# Editing a minibinder against cytidine deaminase

The target is cytidine deaminase, or possibly one domain of it: MDKRELMIVAEKAKEMAYAPYSNFKVGAALLAKDGVVFTGCNVENASYGATCCAERVAIFKAVSDGYKDFEAIAISGGKKFTYPCGICRQVLVEFNPDMRVIIGESNGELKEYKASELLPEFFGPKELK

The starting design is a 63-residue minibinder: MTEEEREIYRRLLREFGVHQDDPIIATYPVMHILEQKHDNGEITEEEFDRLMDIANKANAEYF

Here is the predicted structure of the unmutated complex.
């Protein structure tokens, strides 16, 4: 699945978001190494610490189904590029510092990063060996 | 974020009435309001790009 197809999946996933507090919906599409795709959307809570970003929803679903090897994640937010937050950046690098992170704008423009590029001084599994 | 960008972001929070109690969610209300202002013609495309970039940088600093 190419990055544009993955972004279309993320855009559809955004529609399910529960965002009554921010009114800002985000969707994510996580591509596992074997071609399986997991989706996520932000699920907000009145207790802000309980809020779960779209990226984490997708990853947690995949891990709970036994998938841990991720190739790419597409993130669809508003009209402009929506970058993962600091917590989600740390979660992405935990599983694959080389994971492709794809973001887009409503005009169809895409940008792609390695997860480690978004968090250059990350704390990862190598730090705990 | 530069100190100038932090001050701009703090001003957006005050102007928009956004409380910064949870760093995960705090920037999404700002992004939503910026989109509304752009749609309404209250800010230019250049201002929208700049302010969204600042909001993304603020979002990256929250853990």
């Amino acid at each position: 699945m190419d990055k544009r197809e993955l972004m279309i999946v993320a855009e559809k996933a955004k529609e399910m978001a529960y965002a009554p507090y921010s009114n800002f919906k985000v969707g994510a599409a996580l591509l596992a190494k074997d071609g399986v795709v997991f989706t996520g959307c932000n699920v907000e809570n009145a207790s802000y610490g309980a809020t779960c970003c779209a990226e984490r929803v997708a990853i947690f679903k995949a891990v709970s189904d036994g998938y841990k090897d991720f190739e790419a994640i597409a993130i669809s937010g508003g009209k402009k590029f929506t970058y993962p937050c600091g917590i989600c950046r740390q979660v992405l690098v935990e599983f694959n510092p080389d994971m492709r992170v794809i973001i887009g704008e409503s005009n169809g423009e895409l940008k792609e990063y390695k997860a480690s590029e978004l968090l250059p001084e990350f704390f990862g599994p190598k730090e705990l060996k | 974020m530069t100190e100038e960008e932090r001050e701009i972001y703090r001003r957006l929070l005050r102007e928009f009435g956004v409380h910064q109690d949870d760093p995960i969610i705090a920037t999404y209300p700002v992004m939503h309001i910026l989109e509304q202002k752009h749609d309404n013609g209250e800010i230019t495309e250049e201002e929208f790009d700049r302010l969204m970039d600042i909001a993304n940088k603020a979002n990256a600093e929250y853990f």

The site consists mostly of target loops. The binder's second helix lies across the target's Ser22, Asn23, Phe24 and Val26, while its third helix follows the target's backbone from Phe81 to Gly86. Acidic binder side chains meet the target's Lys79 and Lys80, and a binder loop rests against the target's Tyr48.

All structures and binding outcomes here are computational estimates, and none has been measured. Each round edits the best design so far, called the baseline.

## Round 1: Q20H

What does histidine do in place of Gln20, in the loop before the binder's second helix? Predicted binding is about the same, and the baseline stays. Neither side chain holds a steady contact with the target, which probably explains the indifference, although binder Ile24 picks up a contact with target Thr51.

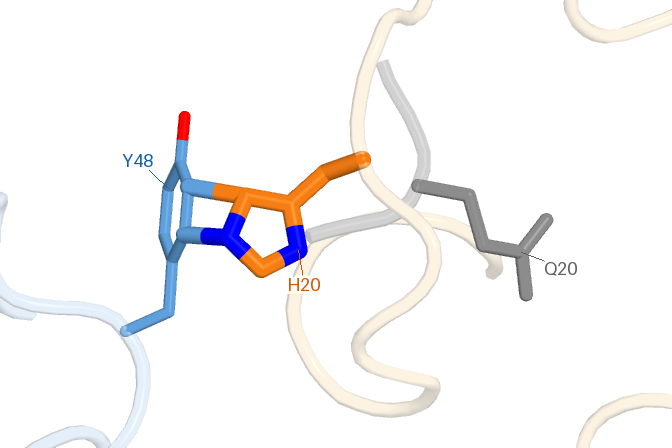
Q20H near target Tyr48, with the old side chain in gray, the new one in orange and the target in blue. Here and below, any dashes link polar atoms that lie close in one sampled model; the text goes by what most predictions agree on, which may be fewer bonds.

## Round 2: E45M, D49E and Y62E

How do two edits in the third helix and one in the tail fare together? They are predicted to impair binding and are dropped. Binder Met45 loses glutamate's salt bridge to target Lys80, while Glu49 keeps its own. In the tail, Glu62 gives up the backbone hydrogen bonds that Tyr62 makes with the target's Gly86 and Ile87. Either loss could contribute.

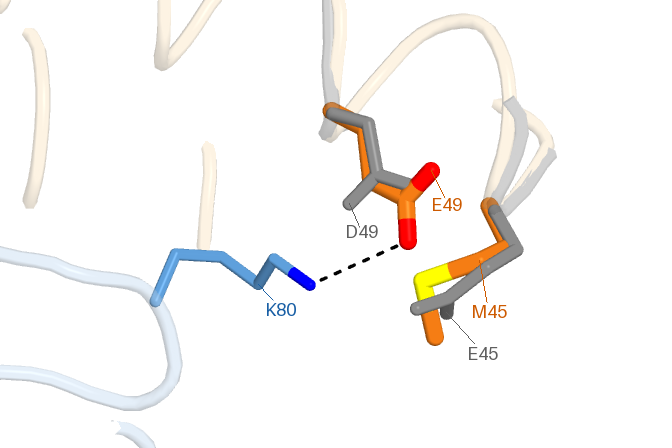
D49E and E45M beside target Lys80.

## Round 3: E35D, M52Y and F63R

What about a shorter acid in the second helix, a tyrosine in the third and an arginine at the end of the chain? This design is expected to be a stronger binder, and all three edits enter the baseline.

Binder Asp35 keeps the hydrogen bond to the backbone of target Lys79 but leaves Gly78. Tyr52 lies against target Lys80, as methionine does, and Arg63 gives up phenylalanine's contacts with the target's Gly86, Ile87 and Leu119. Meanwhile, binder Ile24 shifts from target Ile87 to Cys53 and Cys85. No single edit can take the credit.

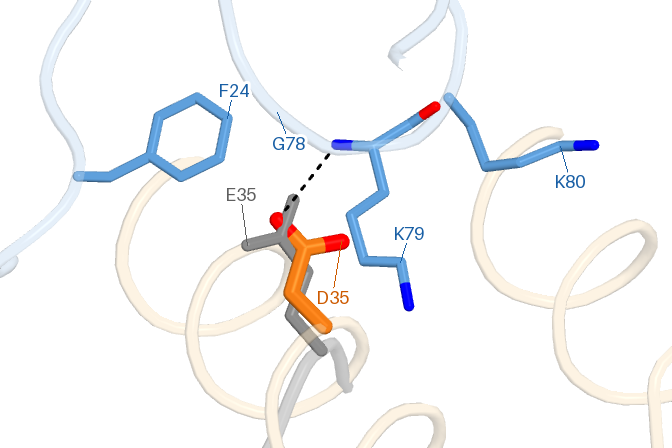
E35D with the target's Phe24, Gly78, Lys79 and Lys80.

## Round 4: D22N

Does the charge on the binder's loop residue Asp22 matter? With neutral asparagine, the model finds binding about as likely, so aspartate stays. Asn22 still rests on target Tyr48 and adds a hydrogen bond to its backbone, a reminder that an extra bond need not bring a gain.

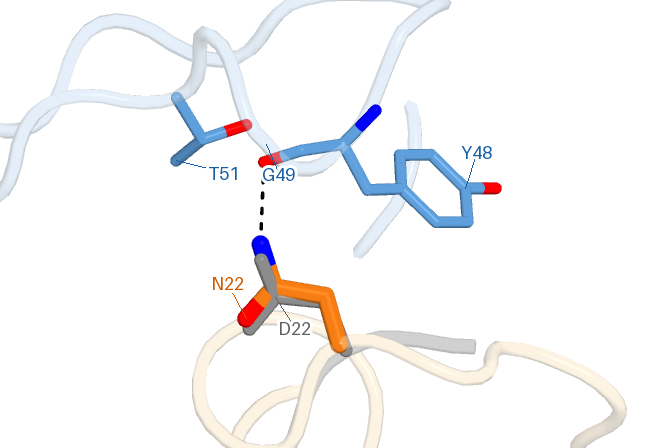
D22N with the target's Tyr48, Gly49 and Thr51.

## Round 5: D22E

What if that side chain keeps its charge and grows longer? The design is level by the score, leaving the baseline unchanged. Aspartate, asparagine and glutamate all lean on target Tyr48, suggesting that this contact tolerates modest changes in length and charge.

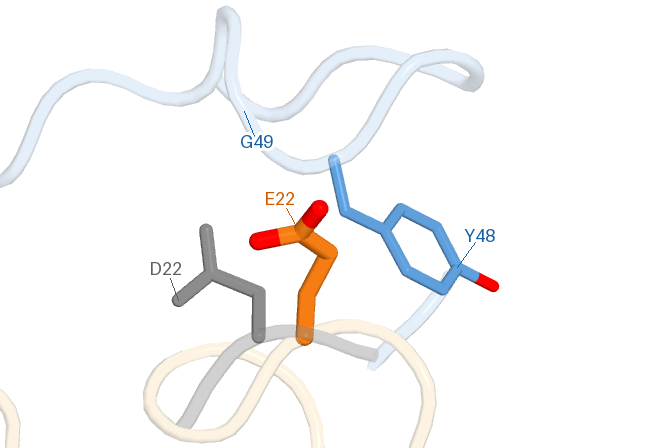
D22E beside the target's Tyr48 and Gly49.

## Round 6: H32N, D35E and A60N

What happens when glutamate returns to position 35, with new asparagines in the second and third helices? Binding is less likely, by the model, and the edits are discarded. Binder Asn32 still touches the target's Asn23 and Phe24 but lacks histidine's hydrogen bond to the Asn23 backbone. The binder's His38 and Phe48 also lose hold of target Lys79. Glu35 regains target Gly78 and Asn60 hydrogen-bonds to target Arg89, apparently without making up the difference.

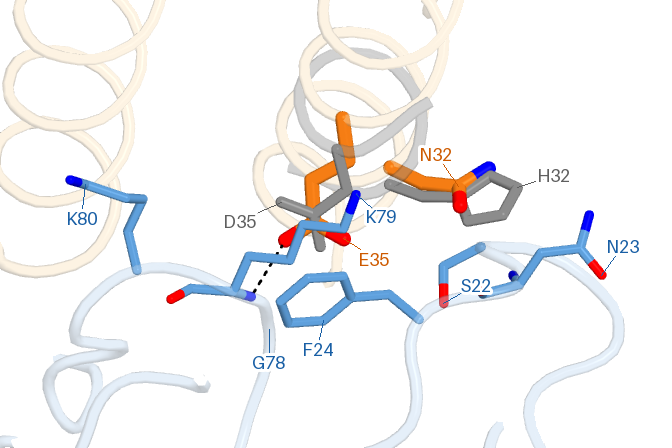
D35E and H32N with the target's Ser22 to Phe24 and Gly78 to Lys80.

## Round 7: P29A

How does alanine compare with Pro29 in the binder's second helix? It is predicted to improve binding greatly, and it joins the baseline.

Both residues sit against target Ser22, so the contact changes lie elsewhere. Binder Asp22 gains a hydrogen bond to target Thr51, Pro23 meets target Tyr48, and Ile25 trades that tyrosine for target Tyr21. Binder Asn59 loses its bond to the backbone of target Tyr83. Proline cannot donate a backbone hydrogen bond and often bends a helix, so replacing it may let this stretch settle better on the target.

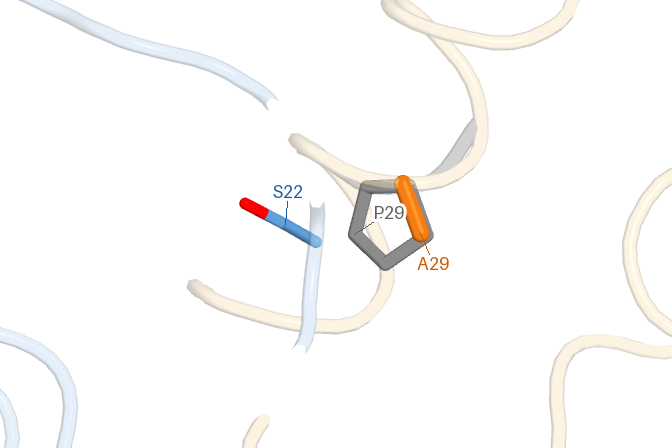
P29A against target Ser22.

## Round 8: D35W

What does tryptophan do in place of binder Asp35? The result is expected to be a much weaker binder, so aspartate stays. The ring touches the target's Gly78 and Lys79, but the hydrogen bond to the Lys79 backbone disappears. Although the binder's Met31 and Tyr52 gain contacts with target Thr82, the position seems to favor a small hydrogen-bonding group over bulk.

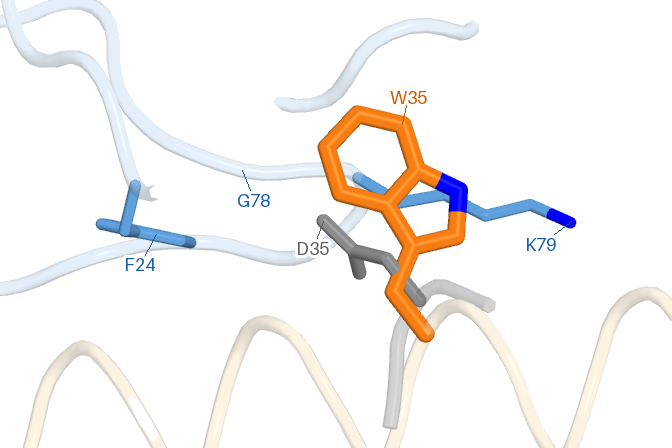
D35W with the target's Phe24, Gly78 and Lys79.

## Round 9: Y28A, N56Y and R63K

What if the second helix loses a tyrosine, the third gains one and the chain ends in lysine? The combination is far inferior by the score and is set aside. Binder Ala28 still reaches target Phe24 but not Val26. Tyr56 bonds to the target backbone at Phe81 and Thr82, where asparagine uses Phe81 and Tyr83. Lys63 adds a salt bridge to target Glu121. Lost packing and crowding are both plausible causes.

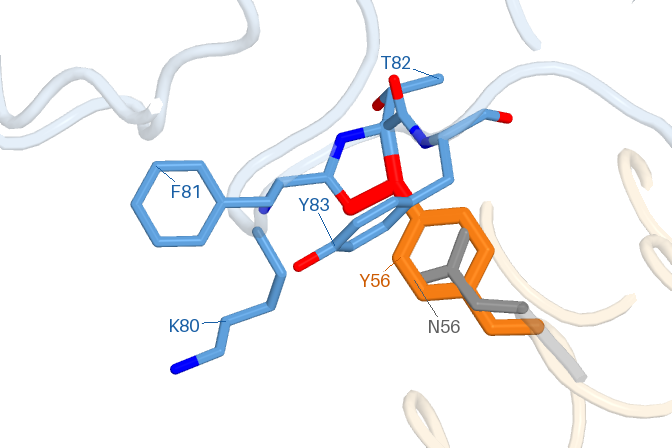
N56Y along the target's Lys80, Phe81, Thr82 and Tyr83.

## Round 10: A29S, D35Y and F48H

How do serine and tyrosine in the second helix combine with histidine in the third? They are predicted to impair binding severely, and the baseline holds. Binder Ser29 keeps the contact with target Ser22, but Tyr35 loses the bond to target Lys79's backbone, and His48 only grazes target Lys80. The binder's His38 and Asp39 release Lys79 too, so a loosened grip on the lysines is a likely explanation.

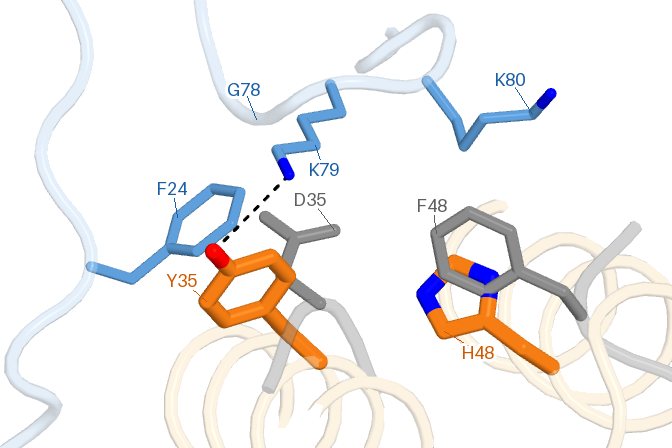
D35Y and F48H with the target's Phe24, Gly78, Lys79 and Lys80.

## Round 11: A29S, M31E and F48Y

What if that serine comes with a glutamate at 31 and a tyrosine at 48? By the model, the design is far less likely to bind, and no edit is kept. Binder Ser29 again touches target Ser22. Glu31 puts a charge against target Phe24, where methionine offers a greasy surface, and that may be costly. The binder's new Tyr48 keeps target Lys80 but loses Lys79, and binder His38 loses its bond there too.

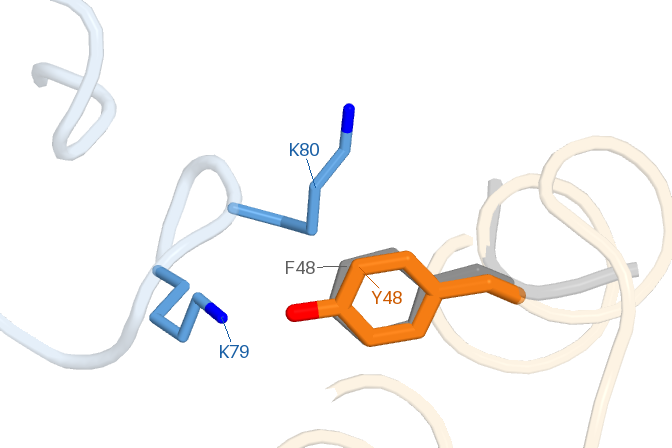
F48Y beside the target's Lys79 and Lys80.

## Round 12: Y52L

How does leucine compare with Tyr52 in the binder's third helix? It is inferior by the score, so tyrosine remains. Both lie against target Lys80, and binder Arg63 even gains a contact with target Ile87. The contacts do not explain this result.

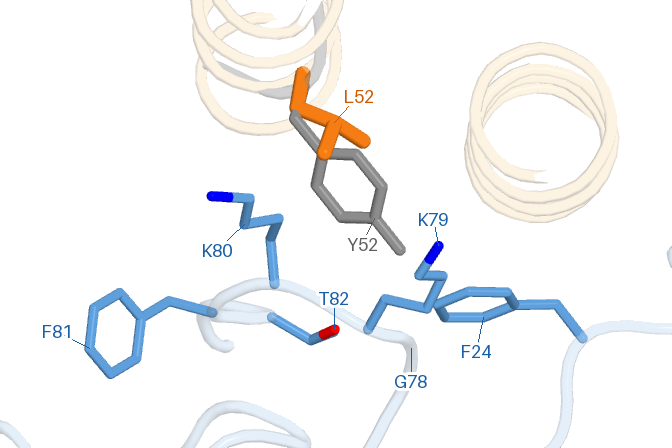
Y52L with the target's Phe24 and Gly78 to Thr82.

## Round 13: Q20L, P23D and H32Y

What comes of editing the loop along with two places in the second helix? A weaker binder is expected, and the baseline stands. Binder Leu20, like glutamine, only brushes target Tyr21. Asp23 loses proline's contact with target Tyr48, and neighboring Asp22 lets go of the target's Tyr48 and Thr51. Tyr32 keeps histidine's packing but, like Asn32 earlier, misses the bond to target Asn23's backbone. Any of these losses may matter.

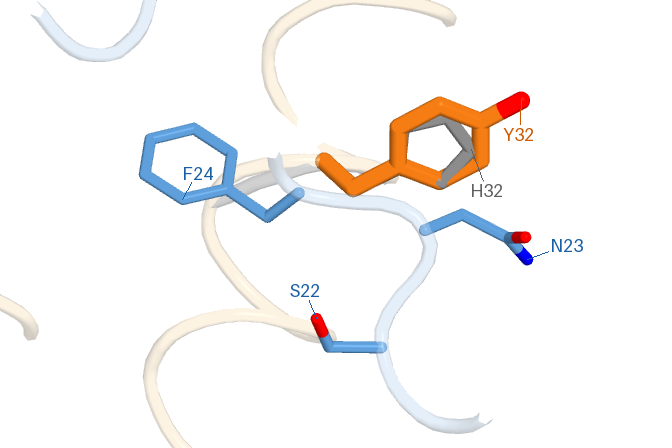
H32Y with the target's Ser22, Asn23 and Phe24.

## Round 14: N56V

What does valine do in place of Asn56 in the binder's third helix? The edit is predicted to impair binding and is dropped. Valine still touches target Tyr83, but its side chain cannot hydrogen-bond to the target backbone at Phe81 and Tyr83. That loss probably outweighs a new bond from binder Asn59 to the backbone of target Cys85.

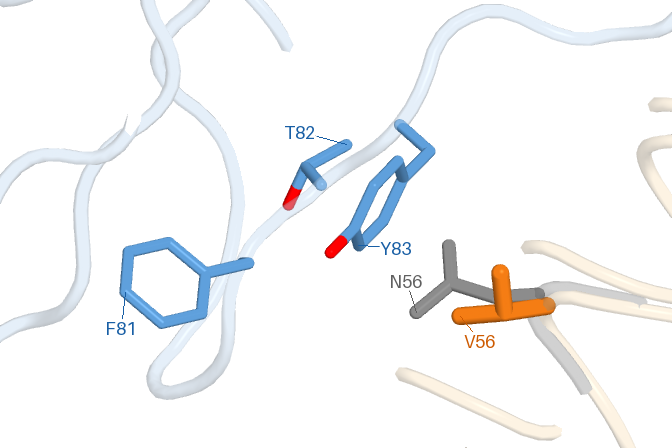
N56V beside the target's Phe81, Thr82 and Tyr83.

## Round 15: D21N

Does neutralizing Asp21 in the binder's loop make a difference? Predicted binding hardly moves, and the baseline is retained. Either side chain only skims target Tyr48, so the charge appears to matter little here.

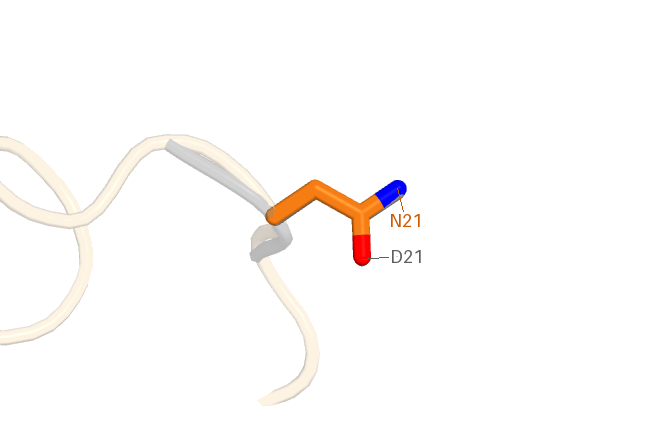
D21N, with no target residue close enough to be drawn.

## Round 16: I25Y, H38E and Y62T

How do tyrosine and glutamate in the second helix fare with threonine in the tail? The model makes binding much less likely, and all three are discarded. Binder Tyr25 loses isoleucine's contact with target Ser22 but hydrogen-bonds to the target's Thr51 and the backbone of Asn45 and Ala46. Glu38 replaces a hydrogen bond to target Lys79 with a salt bridge. Thr62 keeps a bond to target Gly86 while losing the target's Tyr48 and Ile87. The new polar contacts may not repay the lost packing, though the edits cannot be separated.

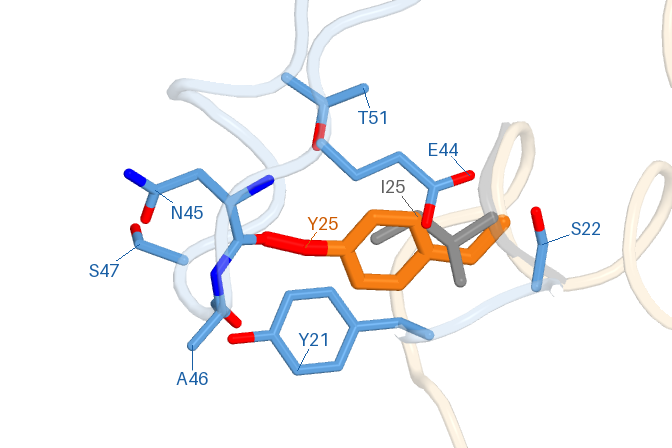
I25Y among the target's Tyr21, Ser22, Glu44 to Ser47 and Thr51.

## Round 17: F48R

What happens when arginine replaces Phe48 in the binder's third helix? The design is expected to be a weaker binder, so phenylalanine stays. Its ring lies against the target's Lys79 and Lys80, whereas arginine keeps only Lys80 and brings a like charge close to it. Binder His38 also loses its bond to Lys79, as in the designs with histidine or tyrosine at 48. Phenylalanine may help hold that lysine in place, with repulsion an added cost for arginine.

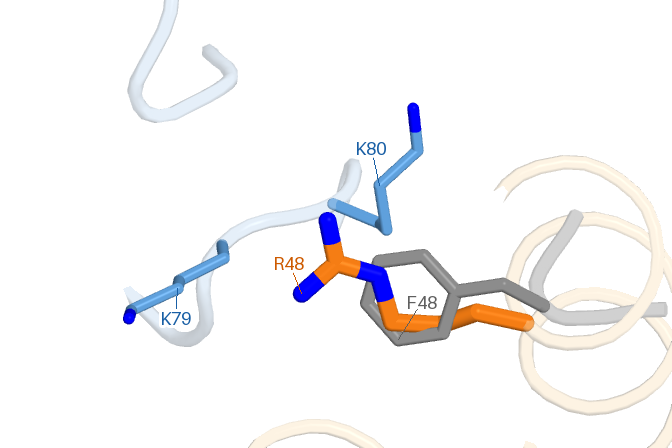
F48R beside the target's Lys79 and Lys80.

## The resulting design

The best design overall carries P29A, E35D, M52Y and F63R, and is predicted to bind far better than the start: MTEEEREIYRRLLREFGVHQDDPIIATYAVMHILDQKHDNGEITEEEFDRLYDIANKANAEYR

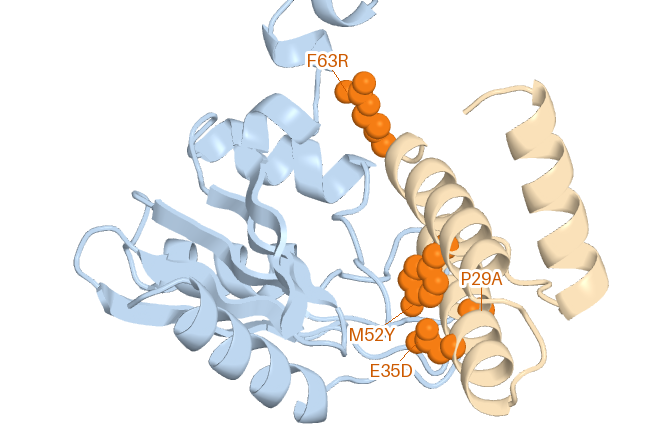
The final complex, with the target in pale blue, the binder in pale orange and the side chains that differ from the start as orange spheres.

## What this target wants

Around the target's Lys79 and Lys80, the predictions favor both polar partners and aromatic rings: the binder's Asp35, His38, Asp39 and Asp49, together with Phe48 and Tyr52. Single edits argue against tryptophan at 35, arginine at 48 and leucine at 52.

Against the target's Ser22 to Val26, they favor alanine over proline at binder position 29, the clearest gain from one edit. They also appear to favor the binder's Tyr28 and Met31 for packing on target Phe24, with Ile25 nearby, though that evidence comes from combined edits.

The target's exposed loop backbone appears to reward well-placed hydrogen bonds. Asparagine at binder position 56 has direct support, while combined edits point to keeping His32 and the tail's Tyr62. Binder positions 20 to 22 tolerate the mild polar swaps tried singly. Elsewhere, the predictions discourage giving up an established backbone hydrogen bond or aromatic contact for extra bulk or a new polar bond.